Residue replacements in a nanobody designed against a PemK/MazF family toxin

The target was a type II toxin-antitoxin system PemK/MazF family toxin from Chloroflexota.

Target sequence: MSPRPWHPQRGEVVLVRFPFLEIGGWVRVKPRPAVVVSGPVIHEQTADVLIAAISSRPTSRPLPTDYQIPYDTPEARAAGLKKTSWVKASNLATVPRAAVARRLGHLTAGGLRTVDDRLRLALGLG

Starting nanobody, numbered sequentially along the chain: QVQLVETGGGLVQPGGSLRLSCTASGFTSNFMVFTWYRQAPGKQRELVAVILTADGKTNYTDSVRGRFTISRDNTKNMVYLQMNSLKPEDTAVYYCNVLFLDSWGQGTQVTVSS

Backbone model:
């Protein structure tokens, strides 16, 4: 059985496998949630996706670029998030598409518009 | 699409050196894990070395530690395996790969003559 190809789309919340190397060991993987922020040109012309990290750890110094998704709200349920979480628009990465393990959900249209505003703020784009 | 190309293999005397190169195209990420594997005739493919591009950390299988060095050109998606003090048991086809990628290049043959 060939699985249907799945391609991450902008606004999807995904689980990304982040590799790291422990001292004295081989590669280990830490799965972390993130929102896909790249558009079709990246997905069509590279083997990568651009993501904004999602954290469930509160910070004593929040940034105006953070977007909170409180636990047990419609946004959190649509995103597949089981804890109060923050989209960290200042924490951007390009990762290989093959490192995306699965989709957890998606932001609502309103949530994605909020993330777009926070990305503009983080990147100094008015 | 993604392509992996290994080069730099050849015939060398015991004690000699070779440098293998691996080009991986189609990526712009700095969050990749490059690996070198080798496969000798009649044996399973075995992991030789790994480099994480984000922080440059490396590891090696015990039989090559101290003799082989994996490195990366940070301006390119190119990875090298410097092989020093080569032994006949290092004879194999050498492959590079990127973690989670499910395809392989053709490899490059290394032969250490007796």
């Amino acid at each position: 059985m060939s699985p249907r190809p799945w391609h991450p789309q902008r606004g999807e919340v995904v689980l990304v496998r982040f590799p790291f190397l422990e001292i004295g060991g081989w590669v280990r993987v830490k799965p972390r949630p993130a929102v896909v922020v790249s558009g079709p040109v990246i997905h069509e012309q590279t083997a990568d996706v651009l993501i904004a990290a999602i954290s469930s750890r509160p910070t004593s110094r929040p940034l105006p670029t953070d977007y909170q998704i409180p636990y047990d709200t419609p946004e959190a349920r649509a995103a597949g998030l089981k804890k109060t979480s923050w989209v960290k628009a200042s924490n951007l990465a390009t990762v290989p598409r093959a490192a995306v393990a699965r989709r957890l959900g998606h932001l609502t249209a309103g949530g994605l518009r909020t993330v777009d505003d926070r990305l503009r703020l983080a990147l100094g784009l008015g | 699409q993604v392509q992996l190309v290994e080069t730099g293999g050849g015939l060398v005397q015991p004690g000699g050196s070779l440098r293998l190169s691996c080009t991986a195209s189609g990526f712009t990420s700095n969050f990749m894990v490059f690996t070198w594997y080798r496969q000798a005739p009649g044996k399973q493919r075995e992991l030789v070395a790994v480099i994480l591009t984000a922080d440059g950390k490396t590891n090696y299988t015990d039989s090559v530690r101290g003799r082989f060095t994996i490195s990366r050109d940070n301006t390119k998606n190119m990875v090298y395996l410097q092989m020093n003090s080569l032994k006949p048991e290092d004879t194999a086809v050498y492959y590079c790969n990127v973690l989670f990628l499910d395809s392989w290049g053709q490899g490059t043959q290394v032969t250490v003559s007796s």

All structures and outcomes were computed rather than measured, with each effect judged by comparing the scores of predicted interfaces.

The first trial applied Thr28→Ser + Asp55→Gly to the starting nanobody, which served as the baseline. In CDR1, Thr28 hydrogen-bonded to target Asp48 through both backbone and side chain, whereas Asp55 in CDR2 had no steady target contact. The variant was inferior by the score and was dropped. It could not be placed confidently on the target. Either replacement may have made its loop more flexible, but their effects could not be separated.

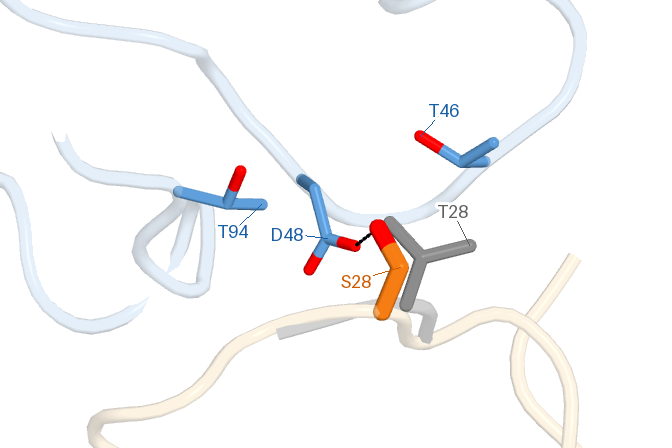
Binder Thr28→Ser is shown near target Thr46, Asp48 and Thr94, with the old side chain gray, the new one orange and target residues blue. Only one of the repeated predictions is pictured each time, with dashes for its possible hydrogen bonds; the description keeps to bonds found in a majority of the models.

Thr28→Lys exchanged the same hydrogen-bonding partner of target Asp48 for a long, positively charged residue. By the score, this was inferior to the baseline, and its binding mode was uncertain. A charge complementary to the aspartate apparently did not make up for losing the short, branched, hydroxyl-bearing threonine.

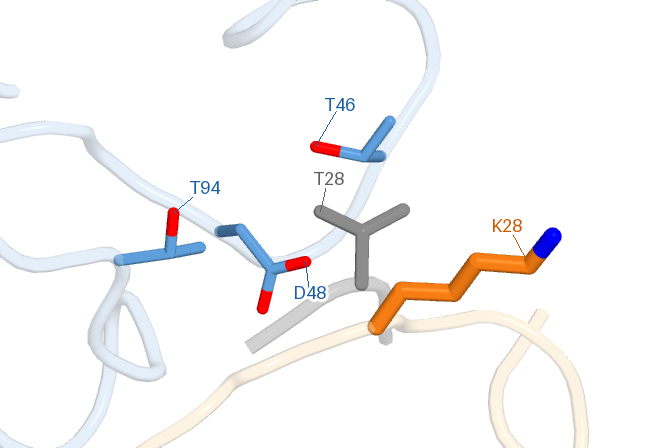
Binder Thr28→Lys is shown near target Thr46, Asp48 and Thr94.

Asn59→Ile altered a CDR2 residue that lay against target Trp26 and hydrogen-bonded to the backbone of target Gly25. The replacement proved inferior by the score. No reliable complex emerged, perhaps because an isoleucine side chain can pack but cannot supply that hydrogen bond.

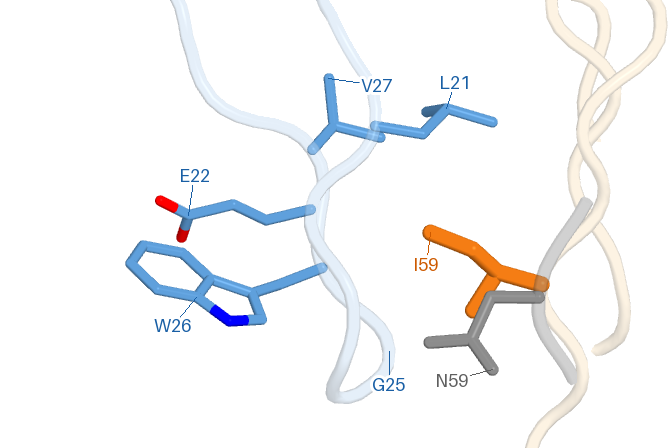
Binder Asn59→Ile is shown with target Leu21, Gly25 and Trp26.

Lys57→Ile + Phe100→Trp came next. Lys57 in CDR2 only grazed target Leu21, while Phe100 in CDR3 nestled among target Arg17, Val29, Ala98 and Ala99. The score rated the pair far inferior, and the new contacts could not be assigned. The larger indole may have fitted poorly in the space held by the phenyl ring, although binder position 57 could also have contributed.

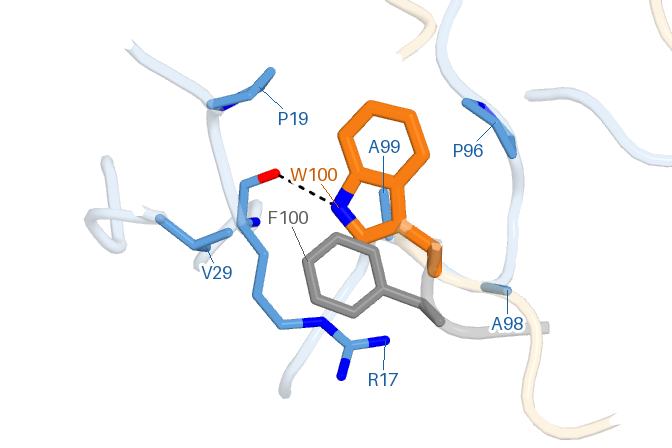
Binder Phe100→Trp is shown among target Arg17, Val29, Ala98 and Ala99.

Phe31→Leu removed a CDR1 ring that rested on target Ala93 and Val95. The result was comparable by the score, and the baseline was kept. Leu31 only brushed target Pro96, and binder Ser29 lost its packing on that proline and its hydrogen bond to the target Thr94 backbone. However, binder Met32 gained contact with target Phe18 and Pro19, and binder Leu99 with Pro19. These gains and losses plausibly cancelled.

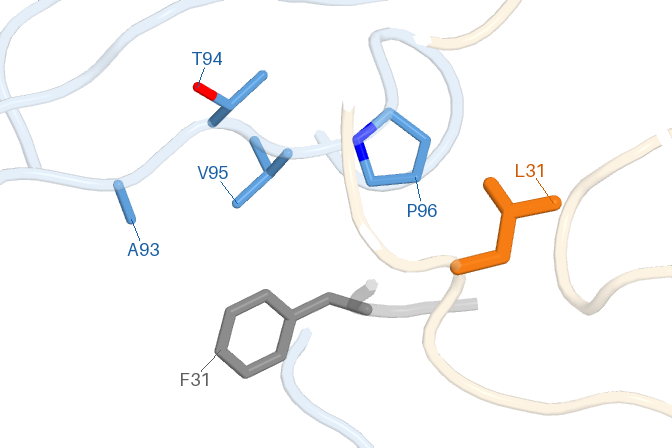
Binder Phe31→Leu is shown beside target Ala93, Thr94, Val95 and Pro96.

Thr58→Ile + Phe100→Pro changed a CDR2 residue in marginal contact with target Leu21, along with the ring seated against target Arg17, Val29, Ala98 and Ala99. This design was far inferior by the score and had no dependable placement. Proline offers less packing surface and constrains the backbone, which may have disturbed CDR3, but its effect was not isolated.

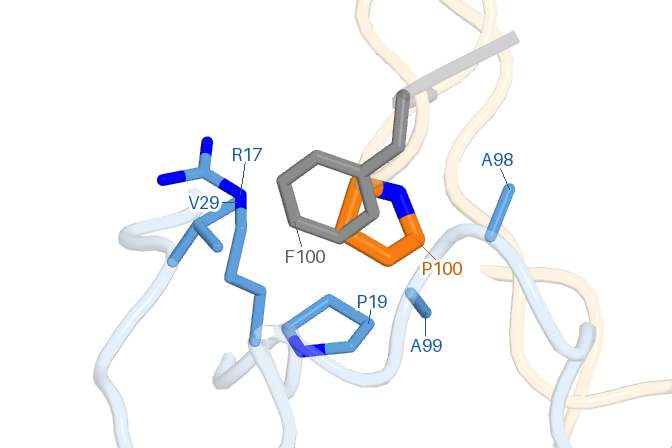
Binder Phe100→Pro is shown among target Arg17, Val29, Ala98 and Ala99.

In Asn30→Ser + Leu101→Val, the original CDR1 asparagine scarcely reached target Thr94, and the CDR3 leucine made no consistent target contact. The variant was far superior by the score and became the baseline. Ser30 hydrogen-bonded to target Asp48 and packed against target Thr94 and Val95, while Val101 still lacked a steady partner. Binder Met32 gained packing on target Phe18, Pro19 and Pro96. In exchange, binder Gly26 and Thr28 lost backbone hydrogen bonds to target Ala47 and Asp48, respectively, and binder Phe27 left target Pro96. The smaller serine may have let CDR1 settle into a better fit, though an indirect contribution from Val101 remained possible.

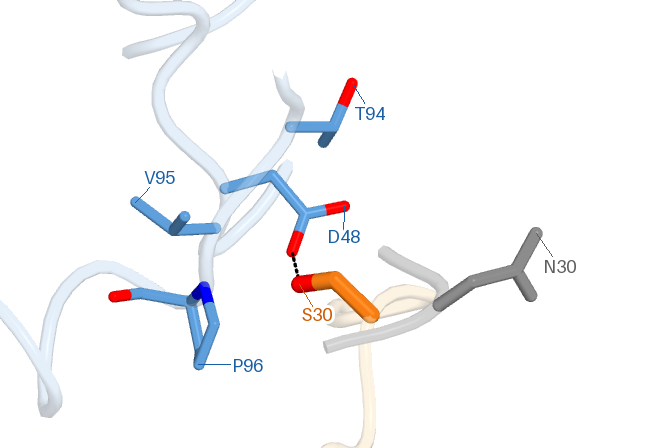
Binder Asn30→Ser is shown with target Asp48, Thr94, Val95 and Pro96.

Leu52→Ala shortened a CDR2 side chain that lay on target Phe20 and Leu21. Against the new baseline, it was far inferior by the score. The prediction settled on no clear arrangement, probably because a methyl group was too small to cover this hydrophobic patch.

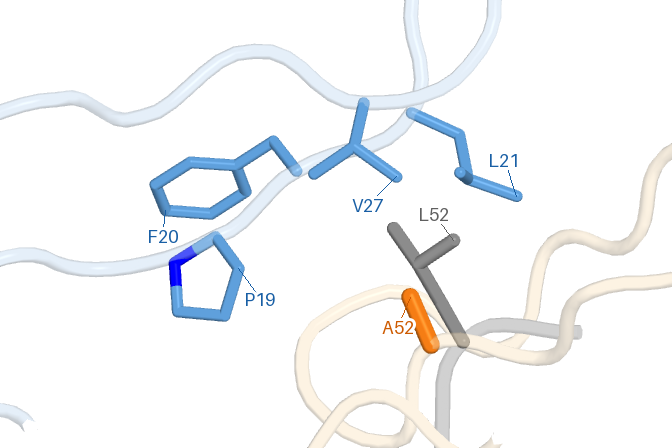
Binder Leu52→Ala is shown near target Pro19, Phe20, Leu21 and Val27.

Val50→Pro + Leu99→Gly replaced the CDR2 contact with target Trp26 and the CDR3 contact with target Pro19. The combination was far inferior by the score, and its contacts were unresolved. Proline may have distorted the local backbone, and glycine left no side chain for packing; either could have accounted for the loss.

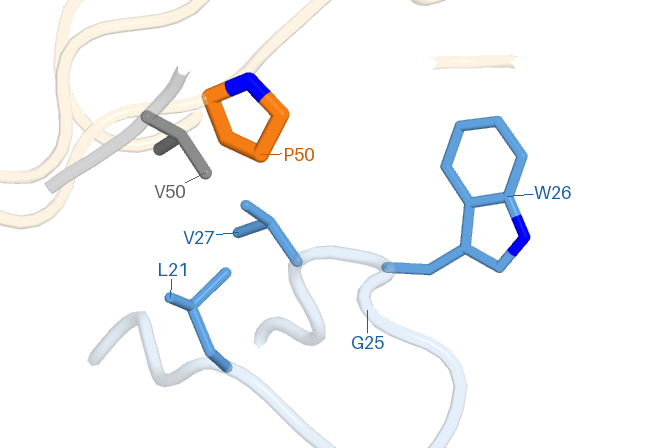
Binder Val50→Pro is shown near target Leu21, Gly25, Trp26 and Val27.

Phe100→Lys put a flexible, charged chain in place of the ring that touched target Arg17, Val29, Ala98 and Ala99. By the score it was far inferior, with no trustworthy binding mode. Lysine probably suited this largely nonpolar site poorly and may also have been repelled by target Arg17.

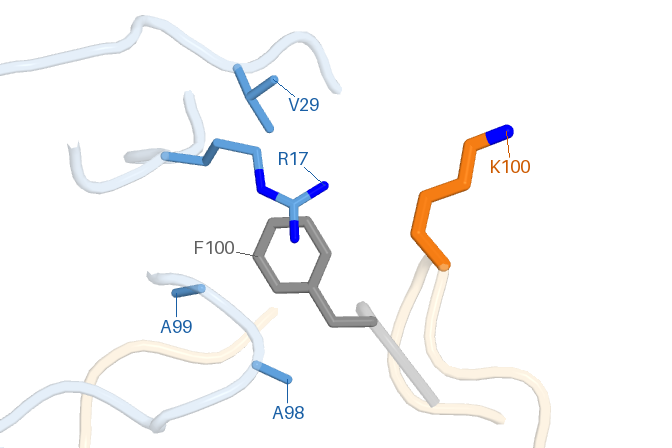
Binder Phe100→Lys is overlaid on the earlier design's pose, with target Arg17, Val29, Ala98 and Ala99.

Phe100→Ser exchanged the same ring, with the same target neighbors, for a small polar group. It too was far inferior by the score and could not be positioned reliably. Because serine is uncharged, lost ring packing was the simplest explanation common to both single replacements.

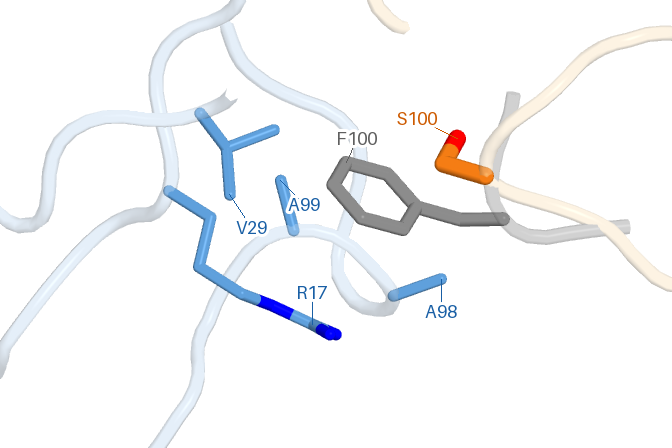
Binder Phe100→Ser is overlaid on the earlier design's pose, with target Arg17, Val29, Ala98 and Ala99.

Ser29→Val + Leu99→Phe altered a CDR1 serine whose backbone and side chain hydrogen-bonded to target Asp48, and the leucine resting on target Pro19. The pair came out far inferior by the score and yielded no convincing complex. A branched valine may have hindered CDR1, or the ring may have crowded target Pro19; the trial did not distinguish these possibilities.

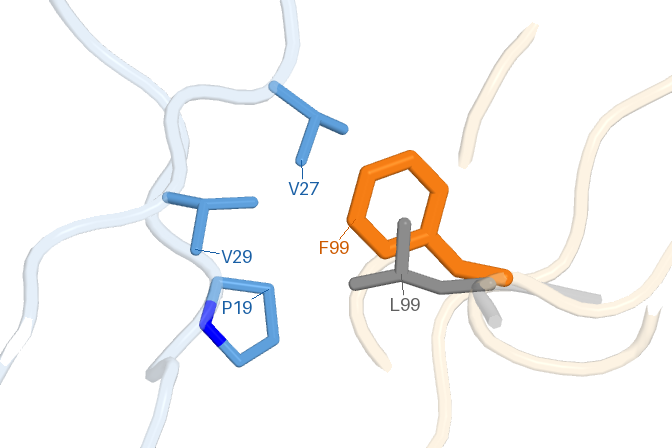
Binder Leu99→Phe is shown beside target Pro19, Val27 and Val29.

Ser29→Lys changed only the serine bonded to target Asp48. This design was superior by the score and was carried forward. Lys29 kept the backbone hydrogen bond but lost the side-chain one, so the contacts did not explain the gain. Longer-range attraction to the aspartate was one possibility.

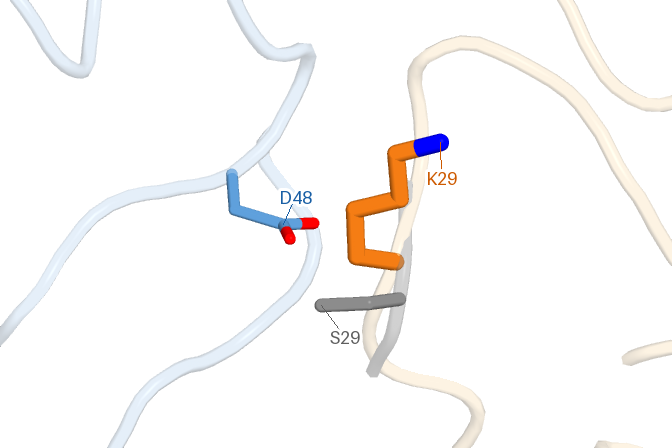
Binder Ser29→Lys is shown with target Asp48.

Val50→Ala + Leu52→Arg changed two CDR2 residues, the first now packed against target Trp26 and Val27 and the second against target Phe20 and Leu21. The score marked the variant as far inferior, and its orientation was uncertain. Shrinking one side chain while charging the other probably spoiled the match to this hydrophobic surface.

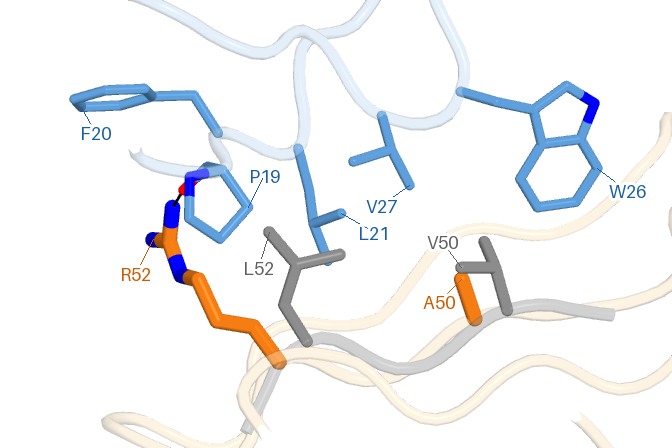
Binder Val50→Ala + Leu52→Arg is shown with target Phe20, Leu21, Trp26 and Val27.

Phe27→Lys + Ser30→Thr lay within CDR1. Phe27 touched target Thr46 and shared a backbone hydrogen bond with target Ala47; Ser30 bonded to target Asp48 through backbone and side chain and lay against target Thr94 and Val95. Superior by the score, the pair became the baseline. Lys27 preserved the earlier contacts and added a hydrogen bond to the backbone of target Glu44. Thr30 retained the Asp48 bonds and packed against target Thr94 and Pro96. The added bond, the shifted packing or both may have helped.

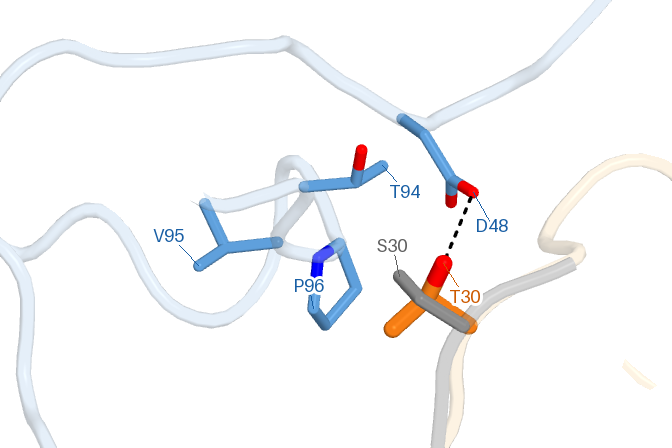
Binder Ser30→Thr is shown with target Asp48, Thr94, Val95 and Pro96.

Lys29→Ser restored the starting residue where lysine now lay against target Thr46 and kept its backbone bond to target Asp48. The reversal was inferior by the score. Ser29 only skimmed target Ala47, Asp48 and Pro96. Binder Lys27 lost its backbone bond to target Ala47 and approached the like-charged target Arg97, while binder Thr30 lost its packing on target Thr94. New contacts of binder Lys27 with target Gln45 and binder Thr28 with target Thr46 apparently did not compensate, suggesting that Lys29 helped hold the loop in position.

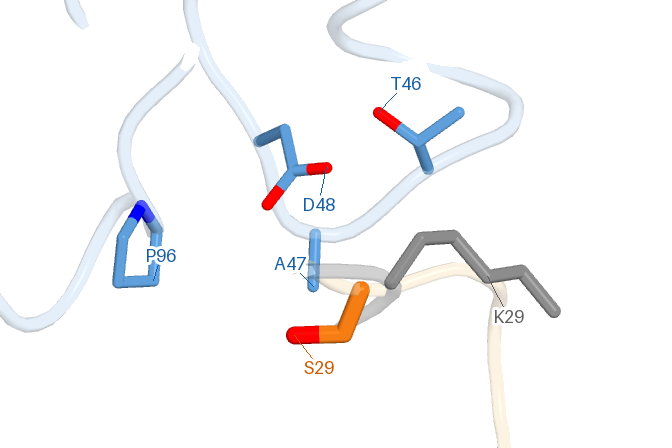
Binder Lys29→Ser is shown near target Thr46, Ala47, Asp48 and Pro96.

Lys27→Arg + Thr28→Asn replaced the lysine that engaged target Glu44, Thr46 and Ala47, and a threonine now in only light contact with target Ala47, Asp48 and Pro96. The outcome was inferior by the score. Asn28 remained equally peripheral. Arg27 kept the lysine's contacts, added a hydrogen bond to the target Thr46 backbone and packed against target Gln45, but came close to target Arg97. Repulsion may have outweighed these additions, or the loop may have preferred threonine at position 28, as the earlier replacements there suggested.

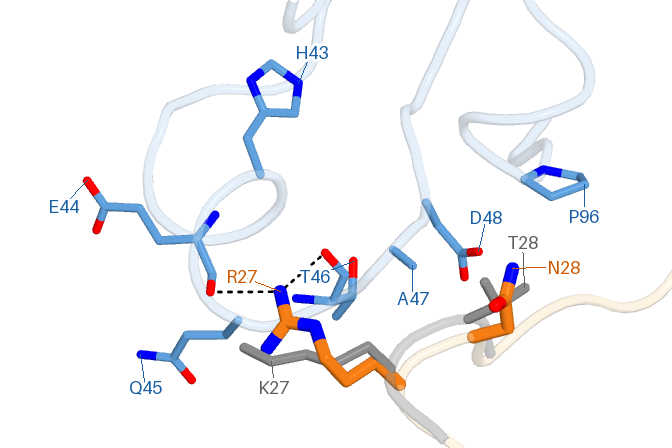
Binder Lys27→Arg + Thr28→Asn is shown with target Glu44, Gln45, Thr46, Ala47, Asp48 and Pro96.

The best design overall carried Phe27→Lys + Ser29→Lys + Asn30→Thr + Leu101→Val. It was far superior to the starting nanobody by the score, and its interface was predicted with confidence.

Final sequence: QVQLVETGGGLVQPGGSLRLSCTASGKTKTFMVFTWYRQAPGKQRELVAVILTADGKTNYTDSVRGRFTISRDNTKNMVYLQMNSLKPEDTAVYYCNVLFVDSWGQGTQVTVSS

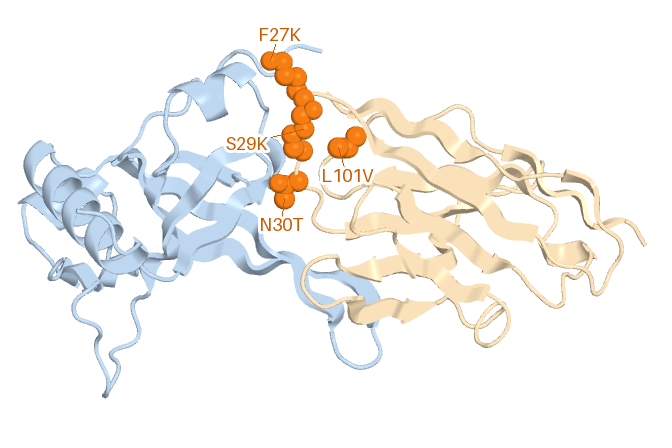
The whole final complex is shown with the target pale blue, the binder pale orange and side chains that differ from the start as orange spheres.

The predictions favored a polar CDR1 along target Glu44 to Asp48, with lysines at binder positions 27 and 29 and a small hydroxyl-bearing residue at 30 bonded to Asp48. Elsewhere they favored close nonpolar packing: binder Met32, Val33 and Leu99 around target Pro19, binder Leu47 and Val50 on target Trp26, and binder Leu52 on target Phe20 and Leu21. They also favored keeping binder Asn59 bonded to the target Gly25 backbone and binder Phe100 seated among target Arg17, Val29, Ala98 and Ala99. Single replacements argued most strongly against shortening binder Leu52 or making position 100 small and polar or positively charged. Less directly, the predictions disfavored proline or glycine at packing positions and a positive charge close to target Arg97.